Client: The target is DOPA 4,5-dioxygenase from Babjeviella inositovora: MSAETAHTTFFGNIEAYDVHVYYDNDNPGEKQFALDLHESFKTELADLVAKGDIRLLKFIDHSVGPHPTGMFKVDLRTTEAFVRAVPFFQISHGNLSVLIHPISDQGDLADHTKHALWLGEKQPLLLHVLK

The starting nanobody, numbered sequentially along its chain, is: EVQLVESGGGLVQPGGSLRLSCAASGFALRGRLVAWFRQAPGKEREFVAESNARGKINYGASVVGRFTMSRDDSKNTVYLQMNSLRAEDTAVYYCAATGSPKSKYRPGYWGQGTLVTVSS

This is the structural model for those sequences.
């Protein structure tokens, strides 16, 4: 790998960052906002999605794993993806809660708790499934 | 010795089909994220397809509906069936896999690539 490729990796043993954008399943306006945000992200960061630096995942309309509500997920696999995507969510998330956490070698529990960053209100994650 | 080796590239006319293979040796593909990327001369690498550790497959927007990824764990091989090929599919195609059982996303192994040329 070239020196250019070395600049695209995260510090230490962090492989990537996951972003989870939550919405209240019982609030149609909030769900529509999340759908619109998902499409806007796809459009604004299309180049990084095409390169494979970002994986934009489809909506999940129910609680899965530690996530207490519906959500969509974005995988940020390079430093460029992080630098582009995090400001997008910081400016655009409105009233939605957003979890930003690393994929580290310290385990999922640590990554979702002491390593987590939150935009908006912290959500009550179902931590017991992360053991 | 750990290797990923792509094969099956070649010259094909527009509208044609090719099937690429990526064979692993020295480690098991089972349970790893495996991906296909491509790079045309003078262009940035483009994501083509990936199979996550649980076998879910996602495709790049430019190939969805035309390309199909599959895996055969008994042969330690993944495949890319490419149908309805277009000139813009001309590229070197690379296979990549995560480098350890603990790694979720980071490619640790890359093949040398196989050239696909779509030309009339």
């Amino acid at each position: 790998m070239s020196a250019e490729t070395a600049h695209t990796t995260f510090f230490g043993n962090i492989e990537a960052y996951d972003v989870h954008v939550y919405y209240d399943n019982d609030n149609p306006g909030e769900k529509q906002f999340a759908l619109d945000l998902h499409e806007s992200f796809k459009t604004e960061l299309a180049d990084l999605v095409a390169k494979g630096d970002i994986r934009l995942l489809k909506f999940i309309d129910h609680s899965v794993g530690p996530h207490p509500t519906g959500m969509f997920k974005v995988d940020l696999r390079t430093t460029e993806a992080f630098v582009r995507a995090v400001p997008f969510f910081q400016i655009s998330h409105g009233n939605l809660s957003v979890l930003i956490h690393p994929i580290s070698d310290q385990g999922d529990l640590a990554d979702h708790t002491k390593h987590a960053l939150w935009l908006g209100e912290k959500q009550p994650l179902l931590l017991h499934v992360l053991k | 010795e750990v290797q990923l080796v792509e094969s099956g590239g070649g010259l094909v006319q527009p509208g044609g089909s090719l099937r690429l293979s990526c064979a692993a040796s020295g480690f098991a593909l089972r349970g790893r994220l495996v991906a296909w990327f491509r790079q045309a001369p003078g262009k940035e690498r483009e994501f083509v397809a990936e199979s996550n550790a649980r076998g879910k497959i996602n495709y790049g927007a430019s190939v969805v509906g035309r390309f199909t990824m599959s895996r055969d764990d008994s042969k330690n091989t993944v495949y890319l069936q490419m149908n309805s090929l277009r000139a813009e599919d001309t590229a070197v195609y690379y296979c990549a896999a995560t480098g350890s059982p603990k790694s979720k996303y980071r490619p640790g192994y890359w093949g040398q690539g196989t050239l696909v040329t779509v030309s009339s």

Where does it sit?

Consultant: Across target strands carrying E15, R55, D75 and R77, and beside a helix. The nanobody's CDR3 runs along target E15, its CDR2 residue E50 pairs with both arginines, and its framework E44 and F47 meet target A50, K51 and G52. All structures and binding outcomes here are computed from models, not measured.

Client: The first round is N52D, at a CDR2 position with no steady target contact. Does it help or hurt?

Consultant: It helps, the predictions say, and joins the parent sequence, our best design so far. D52 makes no steady contact either, so the contacts don't explain the gain.

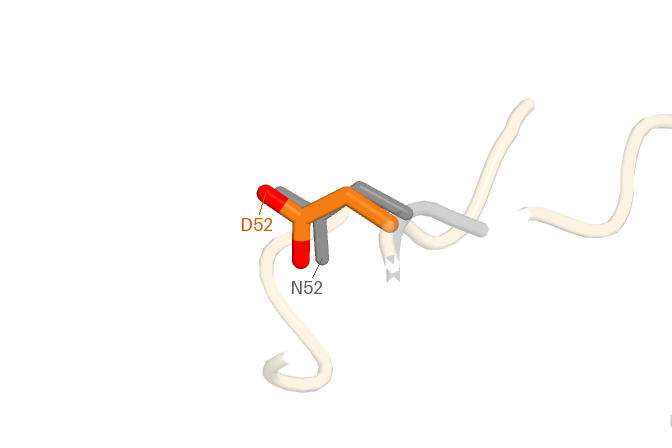
N52D has no target residue near enough to draw; close-ups show old side chains in gray, new ones in orange and target residues in blue. Throughout, dashed lines are the polar contacts of just the one model drawn; the description keeps to bonds found in a majority of the models.

Client: Next is G99S/K104R/Y105F in CDR3. G99 touches nothing, K104 rests on target I103, and Y105 lies against target A16 and R77 while hydrogen-bonding to D75. Where does this land relative to the parent sequence?

Consultant: Far below it in the predictions. S99 makes no contact, R104 only grazes the target, and F105 still packs but lacks the hydroxyl for D75. Both backbone hydrogen bonds from 104 and 105 to target E15 disappear. Those losses may matter, though no single mutation can be blamed.

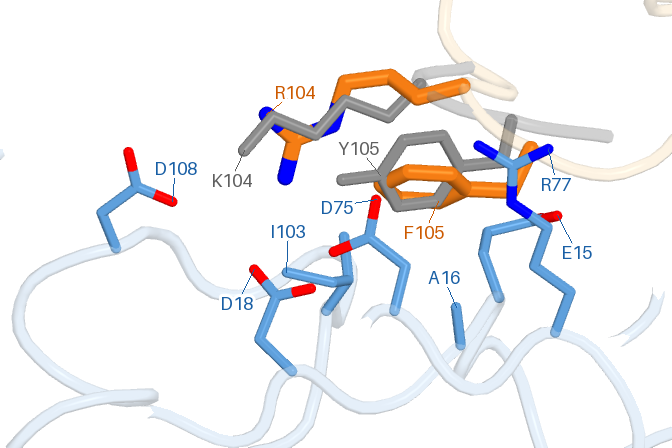
Y105F and K104R, with target E15, D75, R77 and I103.

Client: G108 in CDR3 has no steady contact. What happens to affinity with G108D?

Consultant: Predicted affinity falls sharply. D108 brushes target M1, the nanobody shifts, and its packing against target R55 and I103 loosens. This loop may need glycine's flexibility.

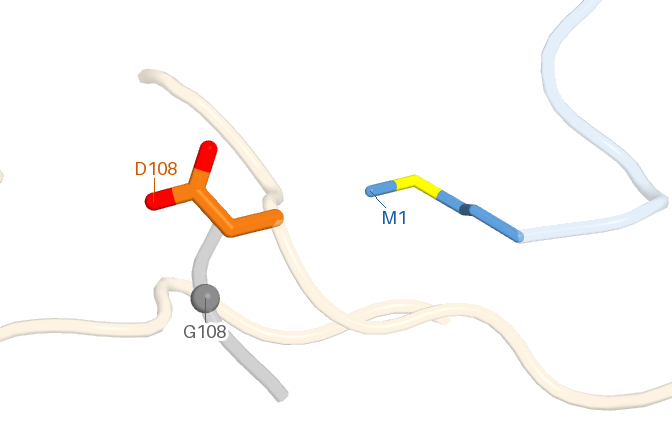
G108D, with target M1.

Client: R106 in CDR3 lightly touches target T9, I14 and E15. Is binding better after R106I?

Consultant: No, it's predicted to be worse. Isoleucine leans on target E15, but removing a positive charge beside that acid probably costs more than the packing returns.

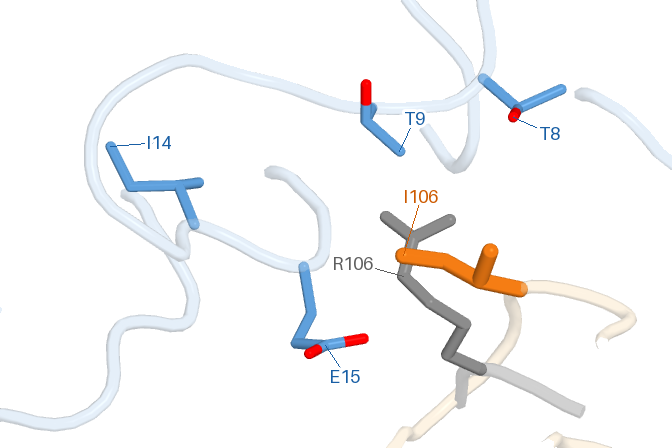
R106I, with target T9, I14 and E15.

Client: E50Q/Y105W/R106I repeats that mutation, and also changes the salt-bridge partner of target R55 and R77 and the tyrosine bonded to target D75. How do you rate it for affinity?

Consultant: Strongly negative, most likely. The model finds no reliable placement, so there are no new contacts to read. Lost charges and a bulkier ring could all contribute.

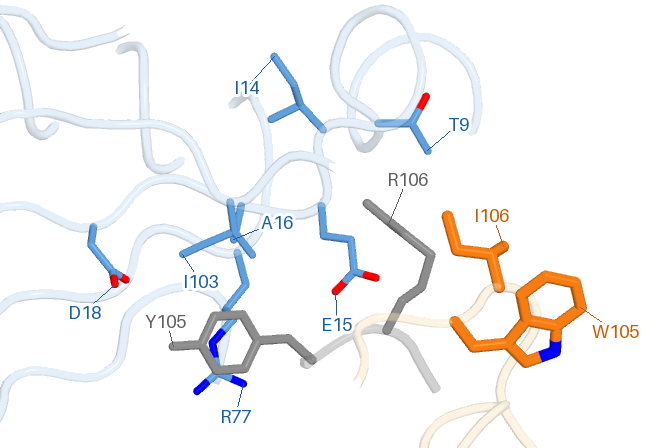
Y105W and R106I overlaid on the parent's pose, with target E15, A16 and R77.

Client: Now K102R/S103F/P107L, all in CDR3. K102 grazes target E15, S103 hydrogen-bonds to it, and P107 has no steady contact. Is affinity enhanced?

Consultant: Yes, predicted affinity is enhanced, and all three carry forward. F103 lies against target E15, R102 still only grazes it, and L107 makes no contact. The nanobody's Y105 also settles against target D75. The added packing may help, but the credit belongs to the set.

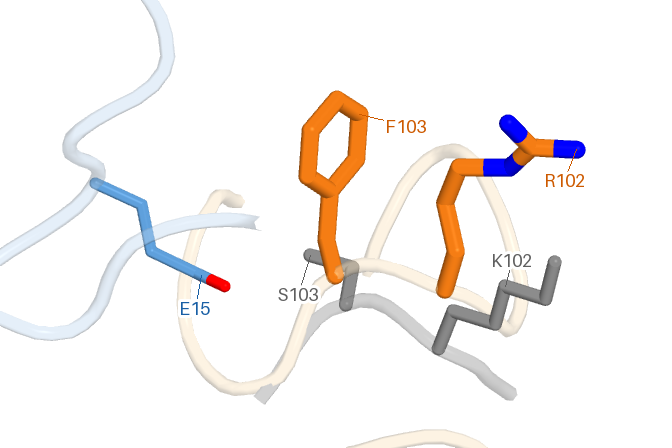
S103F and K102R, with target E15.

Client: On this new parent sequence, G108 still has no steady contact. Does G108D help or hurt here?

Consultant: Neither: predicted binding is about the same, so the parent stays. D108 touches nothing, while the nanobody's R106 loses some contact with target I14 and E15. Glycine therefore isn't always required; its importance seems to depend on the surrounding loop.

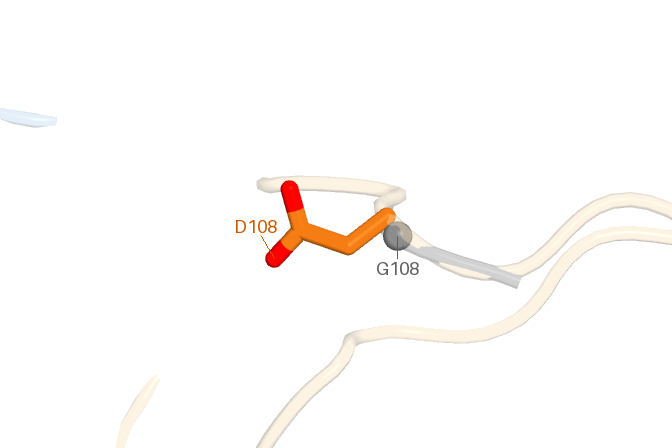
G108D, with no target residue near enough to draw.

Client: Y105 sits against target A16, D75 and R77 and hydrogen-bonds to D75. Where does Y105R land?

Consultant: On par in the predictions, so tyrosine stays. Arginine keeps the backbone bond to target E15, packs well and forms salt bridges with target D18 and D75. It also approaches target K73 and R77, so repulsion may cancel the attraction.

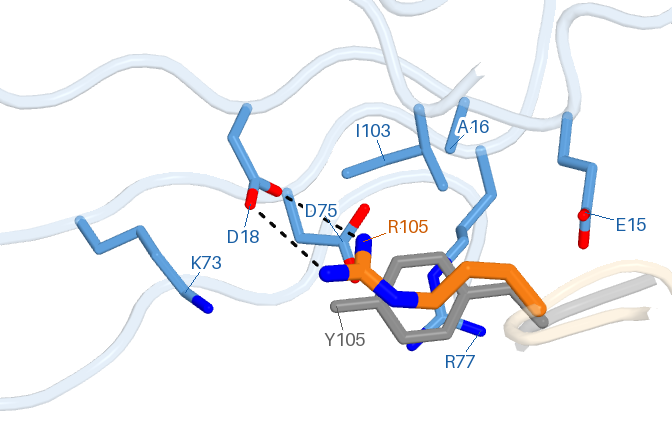
Y105R, with target D18, K73, D75 and R77.

Client: N58 in CDR2 just reaches target L57. What happens to affinity with N58F?

Consultant: Modelled affinity rises, and F58 enters the parent sequence. The ring lies against target L57 and R55. Leucine and arginine's long stem offer greasy surface, which a phenyl ring probably covers better than a small amide does.

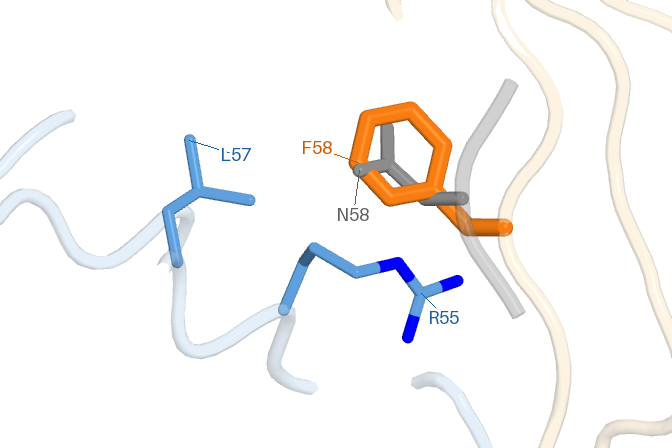
N58F, with target R55 and L57.

Client: The nanobody's E50 forms salt bridges with target R55 and R77. Is binding better after E50W?

Consultant: No, it's predicted to be much worse, with no dependable pose. Tryptophan removes the negative charge between two arginines and adds bulk; either could disrupt docking.

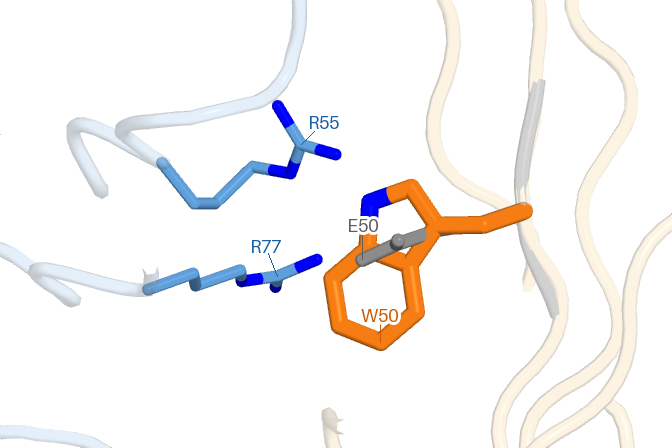
E50W overlaid on the parent's pose, with target R55 and R77.

Client: Y105 now hydrogen-bonds to target K73 as well as D75. How do you rate Y105H?

Consultant: Strongly negative, by prediction. Histidine hydrogen-bonds to target R77 but gives up A16, K73 and D75, and the nanobody's R106 loses its backbone bond to target E15. The smaller ring seems too short to span this site.

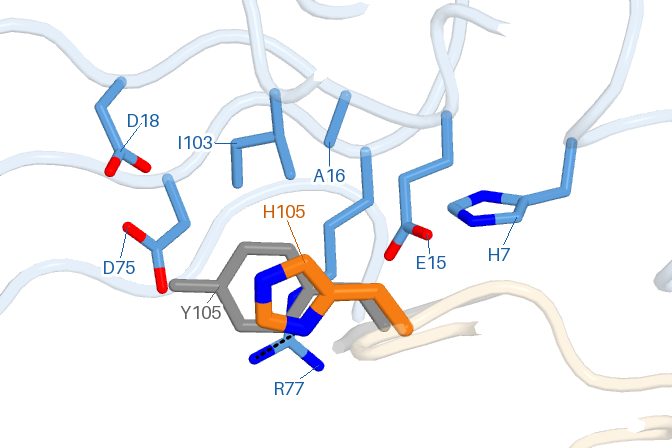
Y105H, with target E15, A16, D75 and R77.

Client: E50Q/Y105L/R106H changes the partner of both target arginines, that same tyrosine, and R106, which now hydrogen-bonds with target I14 and E15. Is affinity enhanced?

Consultant: No, predicted affinity is greatly diminished, and the placement is too uncertain to interpret. Several polar anchors change together, so their shares can't be separated.

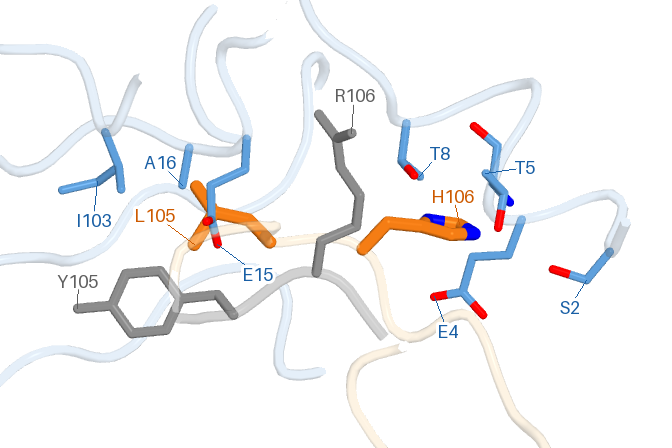
Y105L and R106H overlaid on the parent's pose, with target E15, A16 and I103.

Client: Then L33F/F103Y/Y105L. L33 in CDR1 skims target R77, F103 rests on target E15, and Y105 bonds to target K73 and D75. Help or hurt?

Consultant: It hurts badly in the model, again without a trustworthy pose. Leucine cannot make tyrosine's side-chain hydrogen bonds, but the other mutations may contribute too.

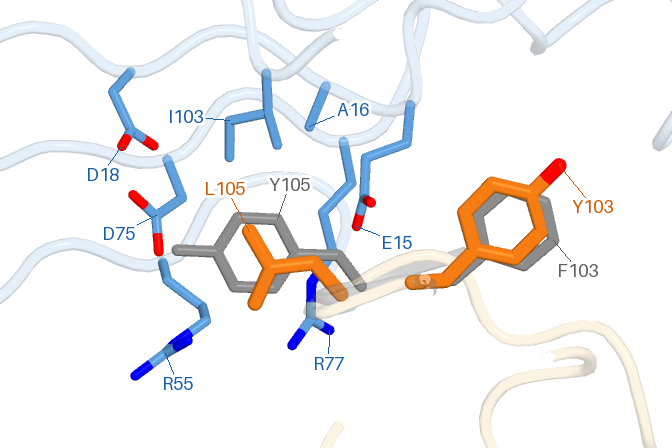
Y105L and F103Y, with target E15, D75 and R77.

Client: What about Y105K alone, replacing the ring that lies against target A16, D75 and R77? Where does it land?

Consultant: Below the parent, as predicted binding goes. Like arginine, lysine pairs with target D18 and D75 while crowding K73 and R77, but it loses A16. Perhaps it lacks the broad, flat surface that tyrosine and arginine share.

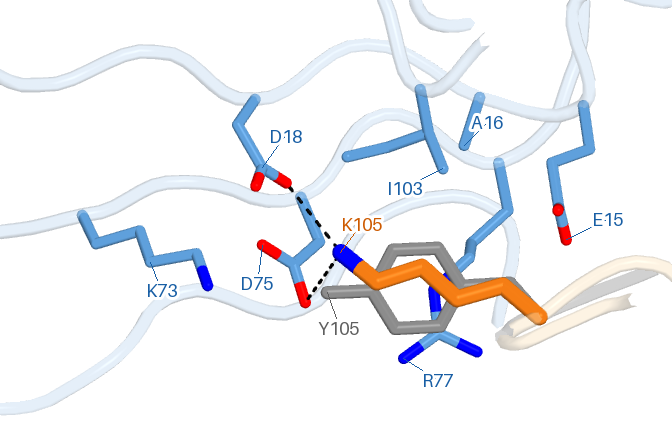
Y105K, with target A16, D18, K73, D75 and R77.

Client: L33 has only that faint contact with target R77. What happens to affinity with L33I?

Consultant: Computed affinity drops steeply. I33 has no steady contact, and the nanobody's Y105 gains a hydrogen bond to target D18. That hardly explains such a loss; isoleucine's branching near the backbone might disturb the nanobody's own packing.

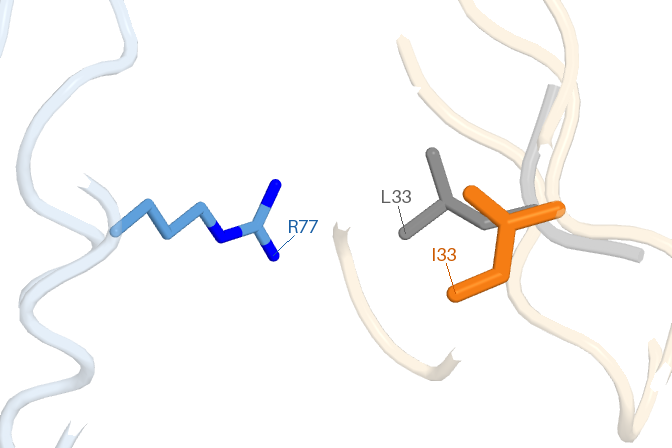
L33I, with target R77.

Client: F103 lies against target E15. Is binding better after F103A?

Consultant: No, the prediction is worse. Alanine scarcely reaches E15, which suggests the ring's cover of that side chain is useful.

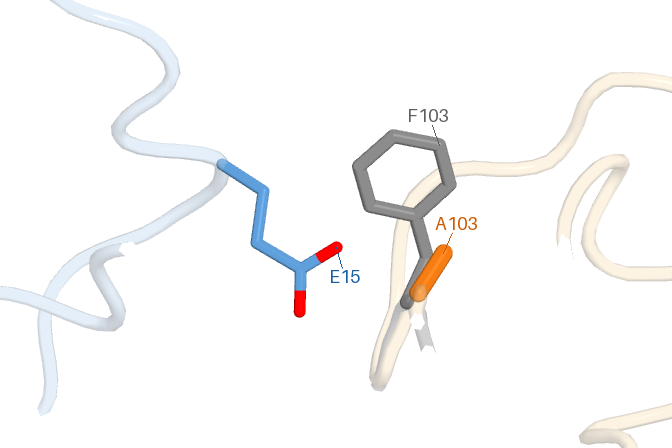
F103A, with target E15.

Client: Which design comes out best overall?

Consultant: The one carrying N52D/N58F/K102R/S103F/P107L. It has a confidently modelled interface and is predicted to bind far better than the start: EVQLVESGGGLVQPGGSLRLSCAASGFALRGRLVAWFRQAPGKEREFVAESDARGKIFYGASVVGRFTMSRDDSKNTVYLQMNSLRAEDTAVYYCAATGSPRFKYRLGYWGQGTLVTVSS

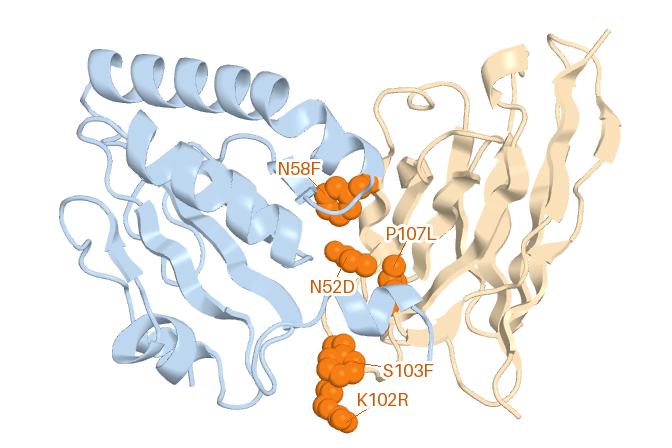
The final complex, with the target in pale blue, the nanobody in pale orange and the changed side chains as orange spheres.

Client: So what does this target want from a binder?

Consultant: The predictions favor a CDR3 whose backbone at 104 to 106 hydrogen-bonds to target E15, flanked by phenylalanine at 103 and arginine at 106. Position 105 suits a long, flat, polar side chain reaching target D75: tyrosine, or comparably arginine. They also favor glutamate at 50 for target R55 and R77, and phenylalanine at 58 over target R55 and L57. Framework E44, R45 and F47 add contacts with target K51, E4 and A50 respectively, though no round tests them.

They disfavor tryptophan at 50, histidine or lysine at 105, isoleucine at 33 or 106, and alanine at 103. Positions with little target contact also deserve care: aspartate is favored at 52, yet at 108 it is harmful or neutral depending on the loop.